The target is a cold-shock domain protein from a Bacteriovoracaceae bacterium. Its binding site spans several strands, the edge of a helix and neighboring loops, and faces a three-helix minibinder of 81 residues.

Target sequence: MEKIGRVLWWSDKDKNGIITDPRGNEYYFDESVLKTISKKKVISGAIVLFDENTSVIDVVCAKNVEIPLGKSKEKLEKIYQIESVQLSLF

Starting binder: NSPKERLNDVARELKARVRDREARRAAFMMFGIAATALETGDVGKLRREKDKIARELRGVSPEEREAVRRAYERVMAIVEQ

Co-folded model of the target and the binder:
């Protein structure tokens, strides 16, 4: 199921990084699961769409990672911020 | 047991032994890299992770450093066929 996350950090050297969702869950990802058009746009703080990779062990990974463009990016950033604030109030 | 199940067993055992925040972060990265390596067949990132883990854990207790080191060897054995 498609989820909204934010790149916590990305290593250009290792071509891997971590995505966080608004609840604070962390997801491992690397270039092998990045959609081709997104590979050159990965930076810390970037909003992403991704699927949880349920075929892997208890450690949660992301797959089908995509960096949205233009208007979609702005909408998703707002959704991420709203969901993050709700969790911090409770 | 399948490779995924064996990785899961290693992860569960390591989580029970490791409390240090940096050690848990290193373990998370190791298992994420290993799980991806099982899907892709490319173990290069996992091999390079050995030295990075050792460096990141210099300030961690010897017991937890050793636990992570042993887990790494088990993980490598699982993903290398």
């Amino acid at each position: 199921m498609e989820k909204i996350g934010r790149v916590l950090w990305w290593s250009d050297k290792d071509k891997n990084g971590i995505i966080t969702d608004p609840r604070g869950n962390e997801y491992y990802f690397d270039e092998s699961v990045l959609k081709t058009i997104s590979k050159k746009k990965v930076i810390s703080g970037a909003i992403v769409l991704f699927d949880e990779n349920t075929s892997v062990i208890d450690v949660v990974c992301a797959k089908n990672v995509e960096i949205p463009l233009g208007k979609s990016k702005e909408k998703l950033e707002k959704i991420y911020q709203i969901e993050s604030v709700q969790l911090s109030l409770f | 047991n399948s490779p995924k199940e064996r990785l899961n067993d290693v992860a569960r055992e390591l989580k029970a032994r490791v409390r240090d925040r940096e050690a848990r972060r290193a373990a998370f990265m190791m298992f994420g890299i290993a799980a991806t390596a099982l899907e892709t067949g490319d173990v290069g990132k996992l091999r390079r992770e050995k030295d990075k883990i050792a460096r990141e854990l210099r300030g961690v207790s010897p017991e937890e450093r050793e636990a992570v080191r042993r887990a790494y060897e088990r993980v490598m054995a699982i993903v290398e066929q």

All structures and outcomes here are computed from models of the interface, not measured. Each variant is compared with the reference, the best design so far, and every swap is in the binder.

Binder Thr36, in helix 2, only grazes target Tyr28, Asp30 and Ser32. For predicted binding, is T36R an upgrade or a downgrade? A large upgrade, and it becomes the reference. Arg36 packs against target Tyr28 and Val33 and hydrogen-bonds to Ser32, probably because its length spans a gap that threonine cannot.

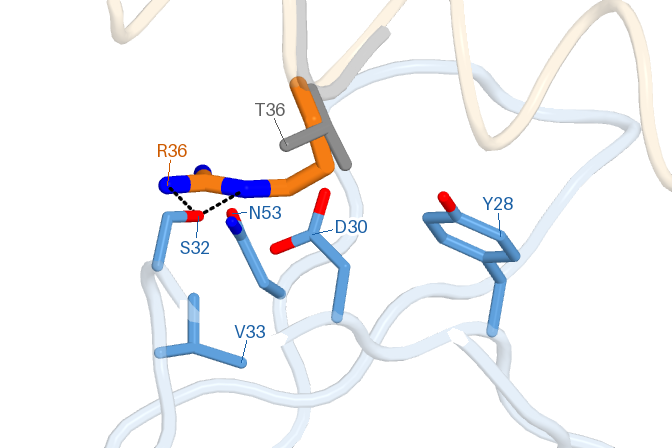
T36R near target Tyr28, Ser32 and Val33, with the old side chain gray, the new one orange and target residues blue. Here and below, any dashes link polar atoms that lie close in one sampled model; the description keeps to bonds found in a majority of the models.

Binder Lys45, in helix 3, touches target Lys15 and forms a salt bridge with Glu31. Does K45F render the binder less effective in the prediction? Yes, far less. No reliable pose emerges, so any reason is tentative, but a rigid, uncharged ring may suit this polar patch poorly.

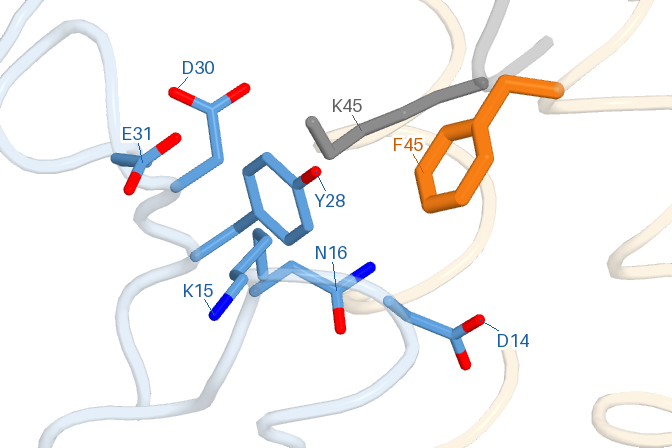
K45F beside target Lys15 and Glu31.

In helix 1, binder Asn8 touches target Val56 and Ile57, bonding to the latter's backbone, while binder Lys15 brushes target Asp58. In helix 2, Phe28 lies against target Ile18, Glu26, Tyr27, Tyr28 and Val59, and Phe31 also meets Val59. Is N8Q+K15V+F28Y+F31Y predicted to bind worse than the reference? Yes, much worse. Its placement is uncertain, and no single swap can be blamed.

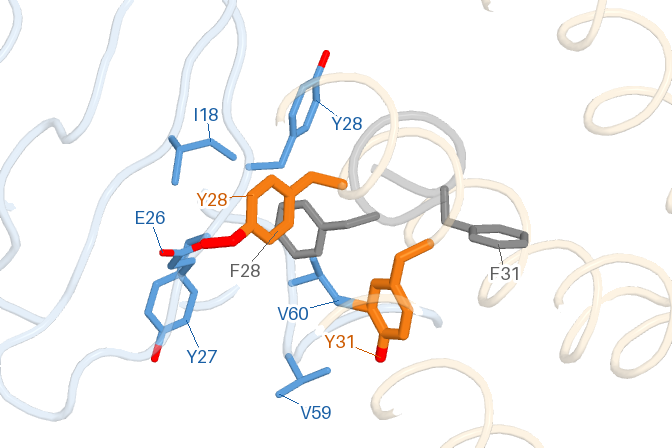
F28Y and F31Y near target Ile18, Tyr28 and Val59.

What does F28I alone, replacing that broadly packed ring, do to predicted affinity? It leaves it about the same, so the reference stands. Binder Ile28 keeps target Glu26, Tyr27 and Tyr28, and trades Ile18 and Val59 for Val60. A smaller hydrophobic side chain apparently suffices.

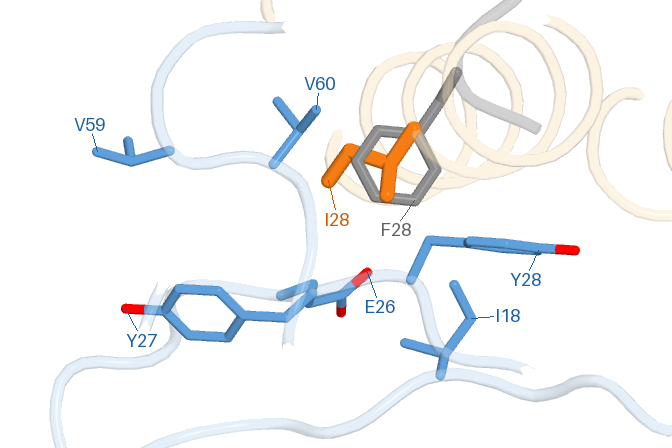
F28I among target Glu26, Tyr27, Tyr28 and Val60.

Binder Lys4 rests on target Ser55, Asn8 holds the target's Ile57 backbone, Glu39 skims target Asn53 and Ser55, and Lys52 pairs with target Asp14. Does K4Y+N8T+E39D+K52Y improve predicted recognition of the target? No, recognition worsens sharply, with no trustworthy pose. Disturbing several polar contacts together may be responsible.

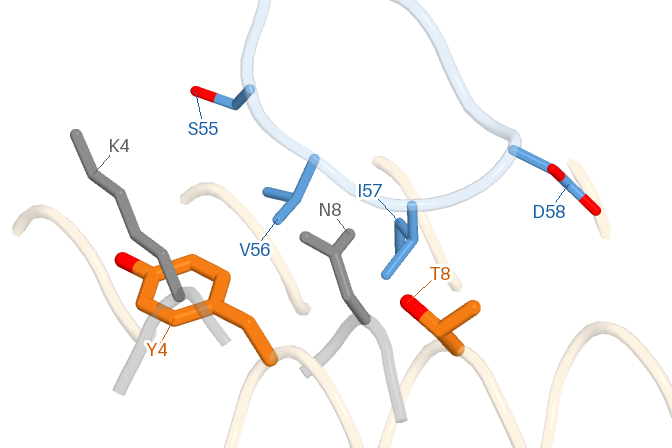
N8T and K4Y along target Ser55, Val56, Ile57 and Asp58.

Binder Lys45 still contacts target Lys15 and Glu31. Is the K45L variant a stronger binder in the model? No, far weaker, and it cannot be placed confidently. Leucine, like phenylalanine, removes the charge, which suggests that the salt bridge matters in this particular reference.

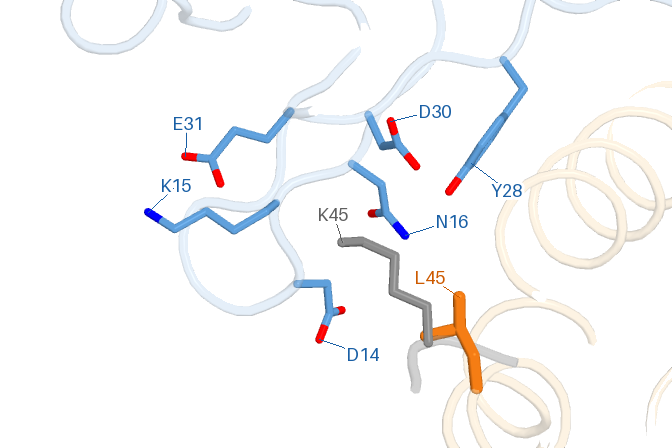
K45L near target Lys15 and Glu31.

Binder Arg36 reaches target Tyr28, Ser32 and Val33. Is R36P an upgrade or a downgrade for computed binding? A large downgrade, leaving the binding mode unresolved. Proline lacks arginine's reach and is likely to distort helix 2.

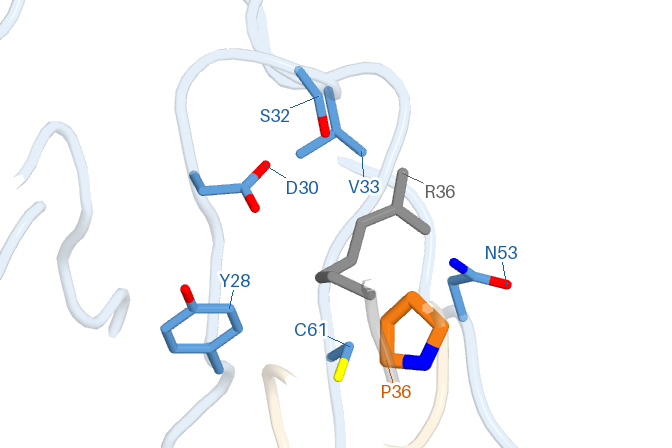
R36P facing target Tyr28, Ser32 and Val33.

Binder Ala11 hardly meets target Val56, Phe28 covers the patch around target Tyr27, Met29 lies on target Trp9, Ile18 and Tyr28, and Glu49 has no lasting partner. Does A11R+F28I+M29Y+E49D make the modelled binder less effective? No, more effective, and all four swaps enter the reference.

Arg11 now packs on target Ile57, and Ile28 on target Glu26, Tyr27 and Val60. Tyr29 lies against target Trp9 and Tyr28 and hydrogen-bonds to Asn16. These gains may outweigh Asp49 sitting near the like-charged target Asp14, and Arg36 losing target Tyr28 and Ser32, but the credit belongs to the set.

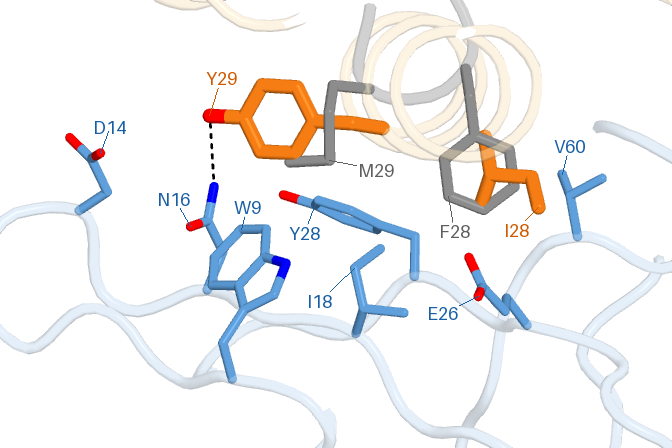
F28I and M29Y near target Trp9, Asn16, Glu26, Tyr28 and Val60.

Binder Arg11, in helix 1, leans on target Ile57. Is R11E expected to bind worse than the reference? Yes, far worse. Glu11 makes only glancing contact with target Val59 and Val60. Besides losing packing, it may be repelled by the target's nearby Asp58.

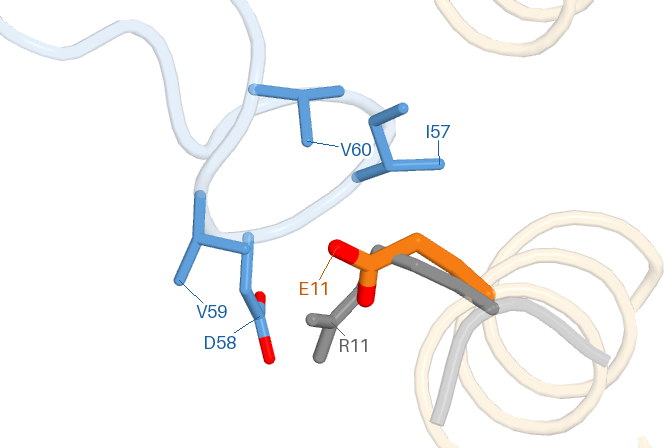
R11E beside target Ile57, Asp58, Val59 and Val60.

Binder Asn8 now bonds to the backbone of target Val56 and Asp58, Tyr29 bonds to target Asn16, Leu38 packs on target Val56, and Lys45 pairs with target Asp14. What does N8L+Y29F+L38D+K45E do to predicted affinity? It reduces it greatly, and no dependable pose remains. Lost hydrogen bonds, a charge against valine and an acid facing an acid could each contribute.

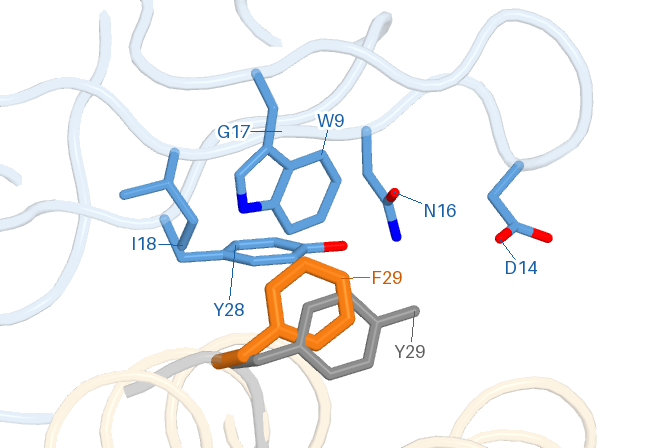
Y29F near target Trp9, Asn16 and Tyr28, with the variant laid onto the earlier design's pose.

In this reference, the salt bridge from binder Lys45 goes to target Asp14 instead of Glu31. Does K45L now confer better recognition in the model? No, recognition is essentially unaffected, and lysine stays. Leu45 simply packs against Asp14. The same swap was very costly earlier, so the need for this charge seems to depend on the rest of the interface.

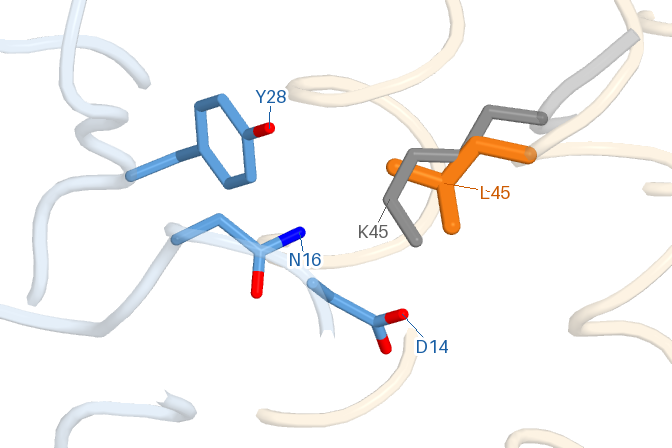
K45L next to target Asp14.

Binder Lys4 bonds to the backbone of target Thr54 and Ser55, and Ile28 touches target Glu26, Tyr27 and Val60. Ala35 sits against target Val56 and Ile57, while Glu39 bonds to target Ser55 and touches Val56. Is K4Q+I28L+A35K+E39D a stronger binder by prediction? No, far weaker. Gln4 and Lys35 meet target Ile57, Leu28 trades target Val60 for Ile18 and Tyr28, and Asp39 has no steady partner. A looser hold on the target's Thr54–Val56 stretch is a plausible cause, though the swaps cannot be separated.

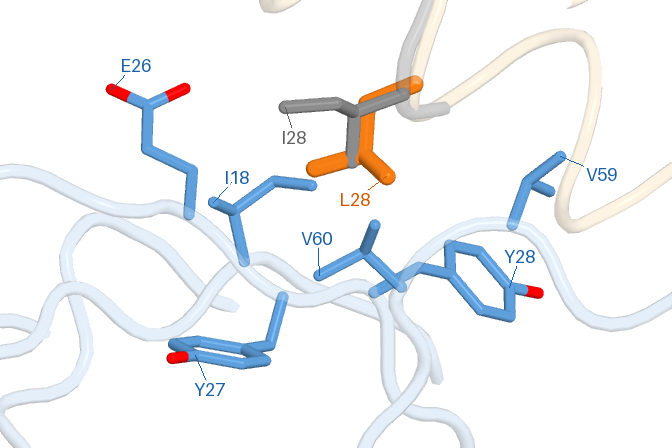
I28L among target Ile18, Glu26, Tyr27 and Tyr28.

Binder Leu7, in helix 1, lightly brushes target Val56 and Ile57. For modelled binding, is L7V an upgrade or a downgrade? A downgrade. Val7 packs on Ile57, but binder Arg11 and Phe31 lose that residue, and Ile28 loses target Val60. The shorter side chain may shift the packing, although polar contacts appear elsewhere and the explanation is incomplete.

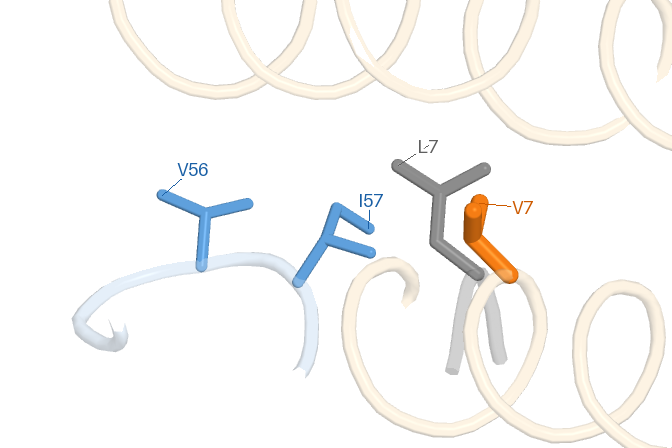
L7V beside target Val56 and Ile57.

Binder Lys4 bonds to the target backbone at Thr54 and Ser55 and packs on Ser55 and Val56. Does K4F leave the binder less effective, as computed? Yes, much less. Phe4 keeps only Val56, and binder Arg11, Phe31 and Ala35 also lose contacts with this loop. The ring cannot donate hydrogen bonds, so an anchor is probably gone.

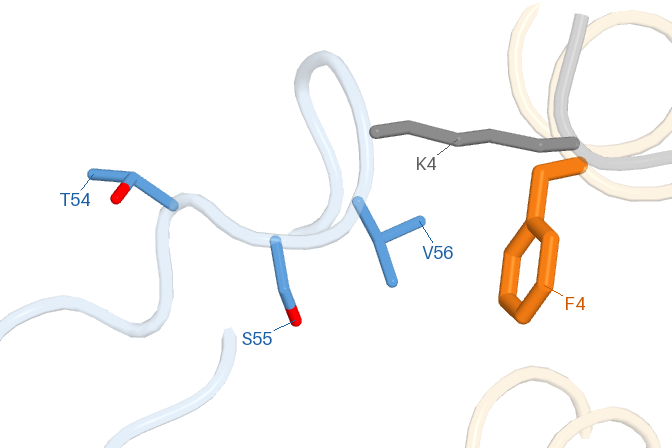
K4F against target Thr54, Ser55 and Val56.

Binder Tyr29 packs on target Trp9, Asn16 and Tyr28 and hydrogen-bonds to Asn16. Is the Y29L variant predicted to be worse than the reference? Yes, it is worse. Leu29 keeps both aromatic neighbors but loses Asn16, suggesting that tyrosine's reach and hydroxyl add something beyond hydrophobic packing.

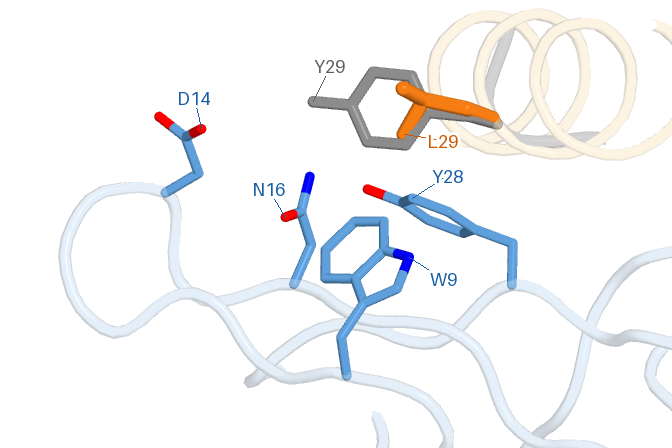
Y29L near target Trp9, Asn16 and Tyr28.

Binder Phe31, in helix 2, rests on target Ile57. What does F31L do to expected affinity? It raises it greatly, and this variant becomes the reference. Leu31 contacts both Ile57 and Val60 of the target. Binder Lys4 gains a salt bridge, Asn8 a hydrogen bond and Arg11 packing, all with target Asp58, while some contacts with Ser55 and Ile57 disappear. The smaller side chain may let the loop settle differently against helix 1.

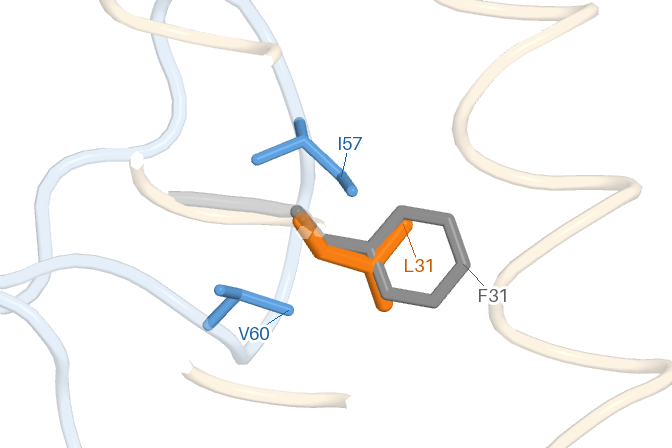
F31L with target Ile57 and Val60.

The best design overall carries A11R+F28I+M29Y+F31L+T36R+E49D. It is predicted to bind far better than the start, with a confidently modelled interface.

Final binder: NSPKERLNDVRRELKARVRDREARRAAIYMLGIAARALETGDVGKLRRDKDKIARELRGVSPEEREAVRRAYERVMAIVEQ

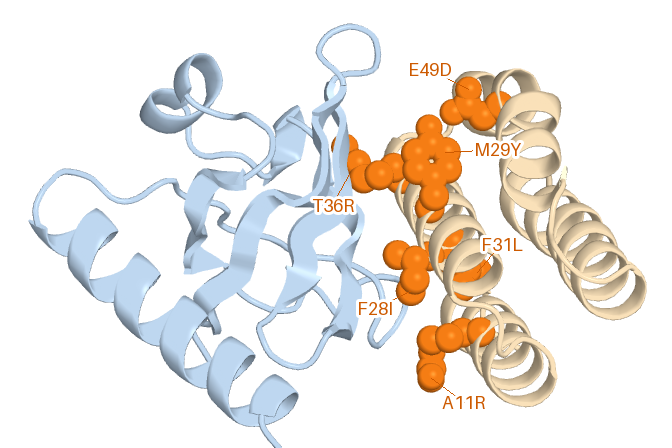
The final complex, with the target pale blue, the binder pale orange and side chains that differ from the start as orange spheres.

The predictions favor a binder that grips the target's Thr54–Val60 loop in two ways. Binder Lys4, Asn8 and Arg11 bond to its backbone and gather around its Asp58, with Glu39 bonding to its Ser55. Binder Leu7, Ile28, Leu31, Ala35 and Leu38 supply aliphatic packing against its hydrophobic side chains, with leucine preferred to phenylalanine at 31.

Across the rest of the site, the models favor tyrosine over leucine at binder position 29, facing target Trp9, Asn16 and Tyr28, and a long arginine at 36, reaching target Tyr28, Asp30 and Ser32. Binder Arg25 pairs with target Glu26, and Lys45 and Lys52 with target Asp14, although the charge at 45 is dispensable in some backgrounds. The predictions argue against phenylalanine at binder position 4, valine at 7, glutamate at 11 and proline at 36.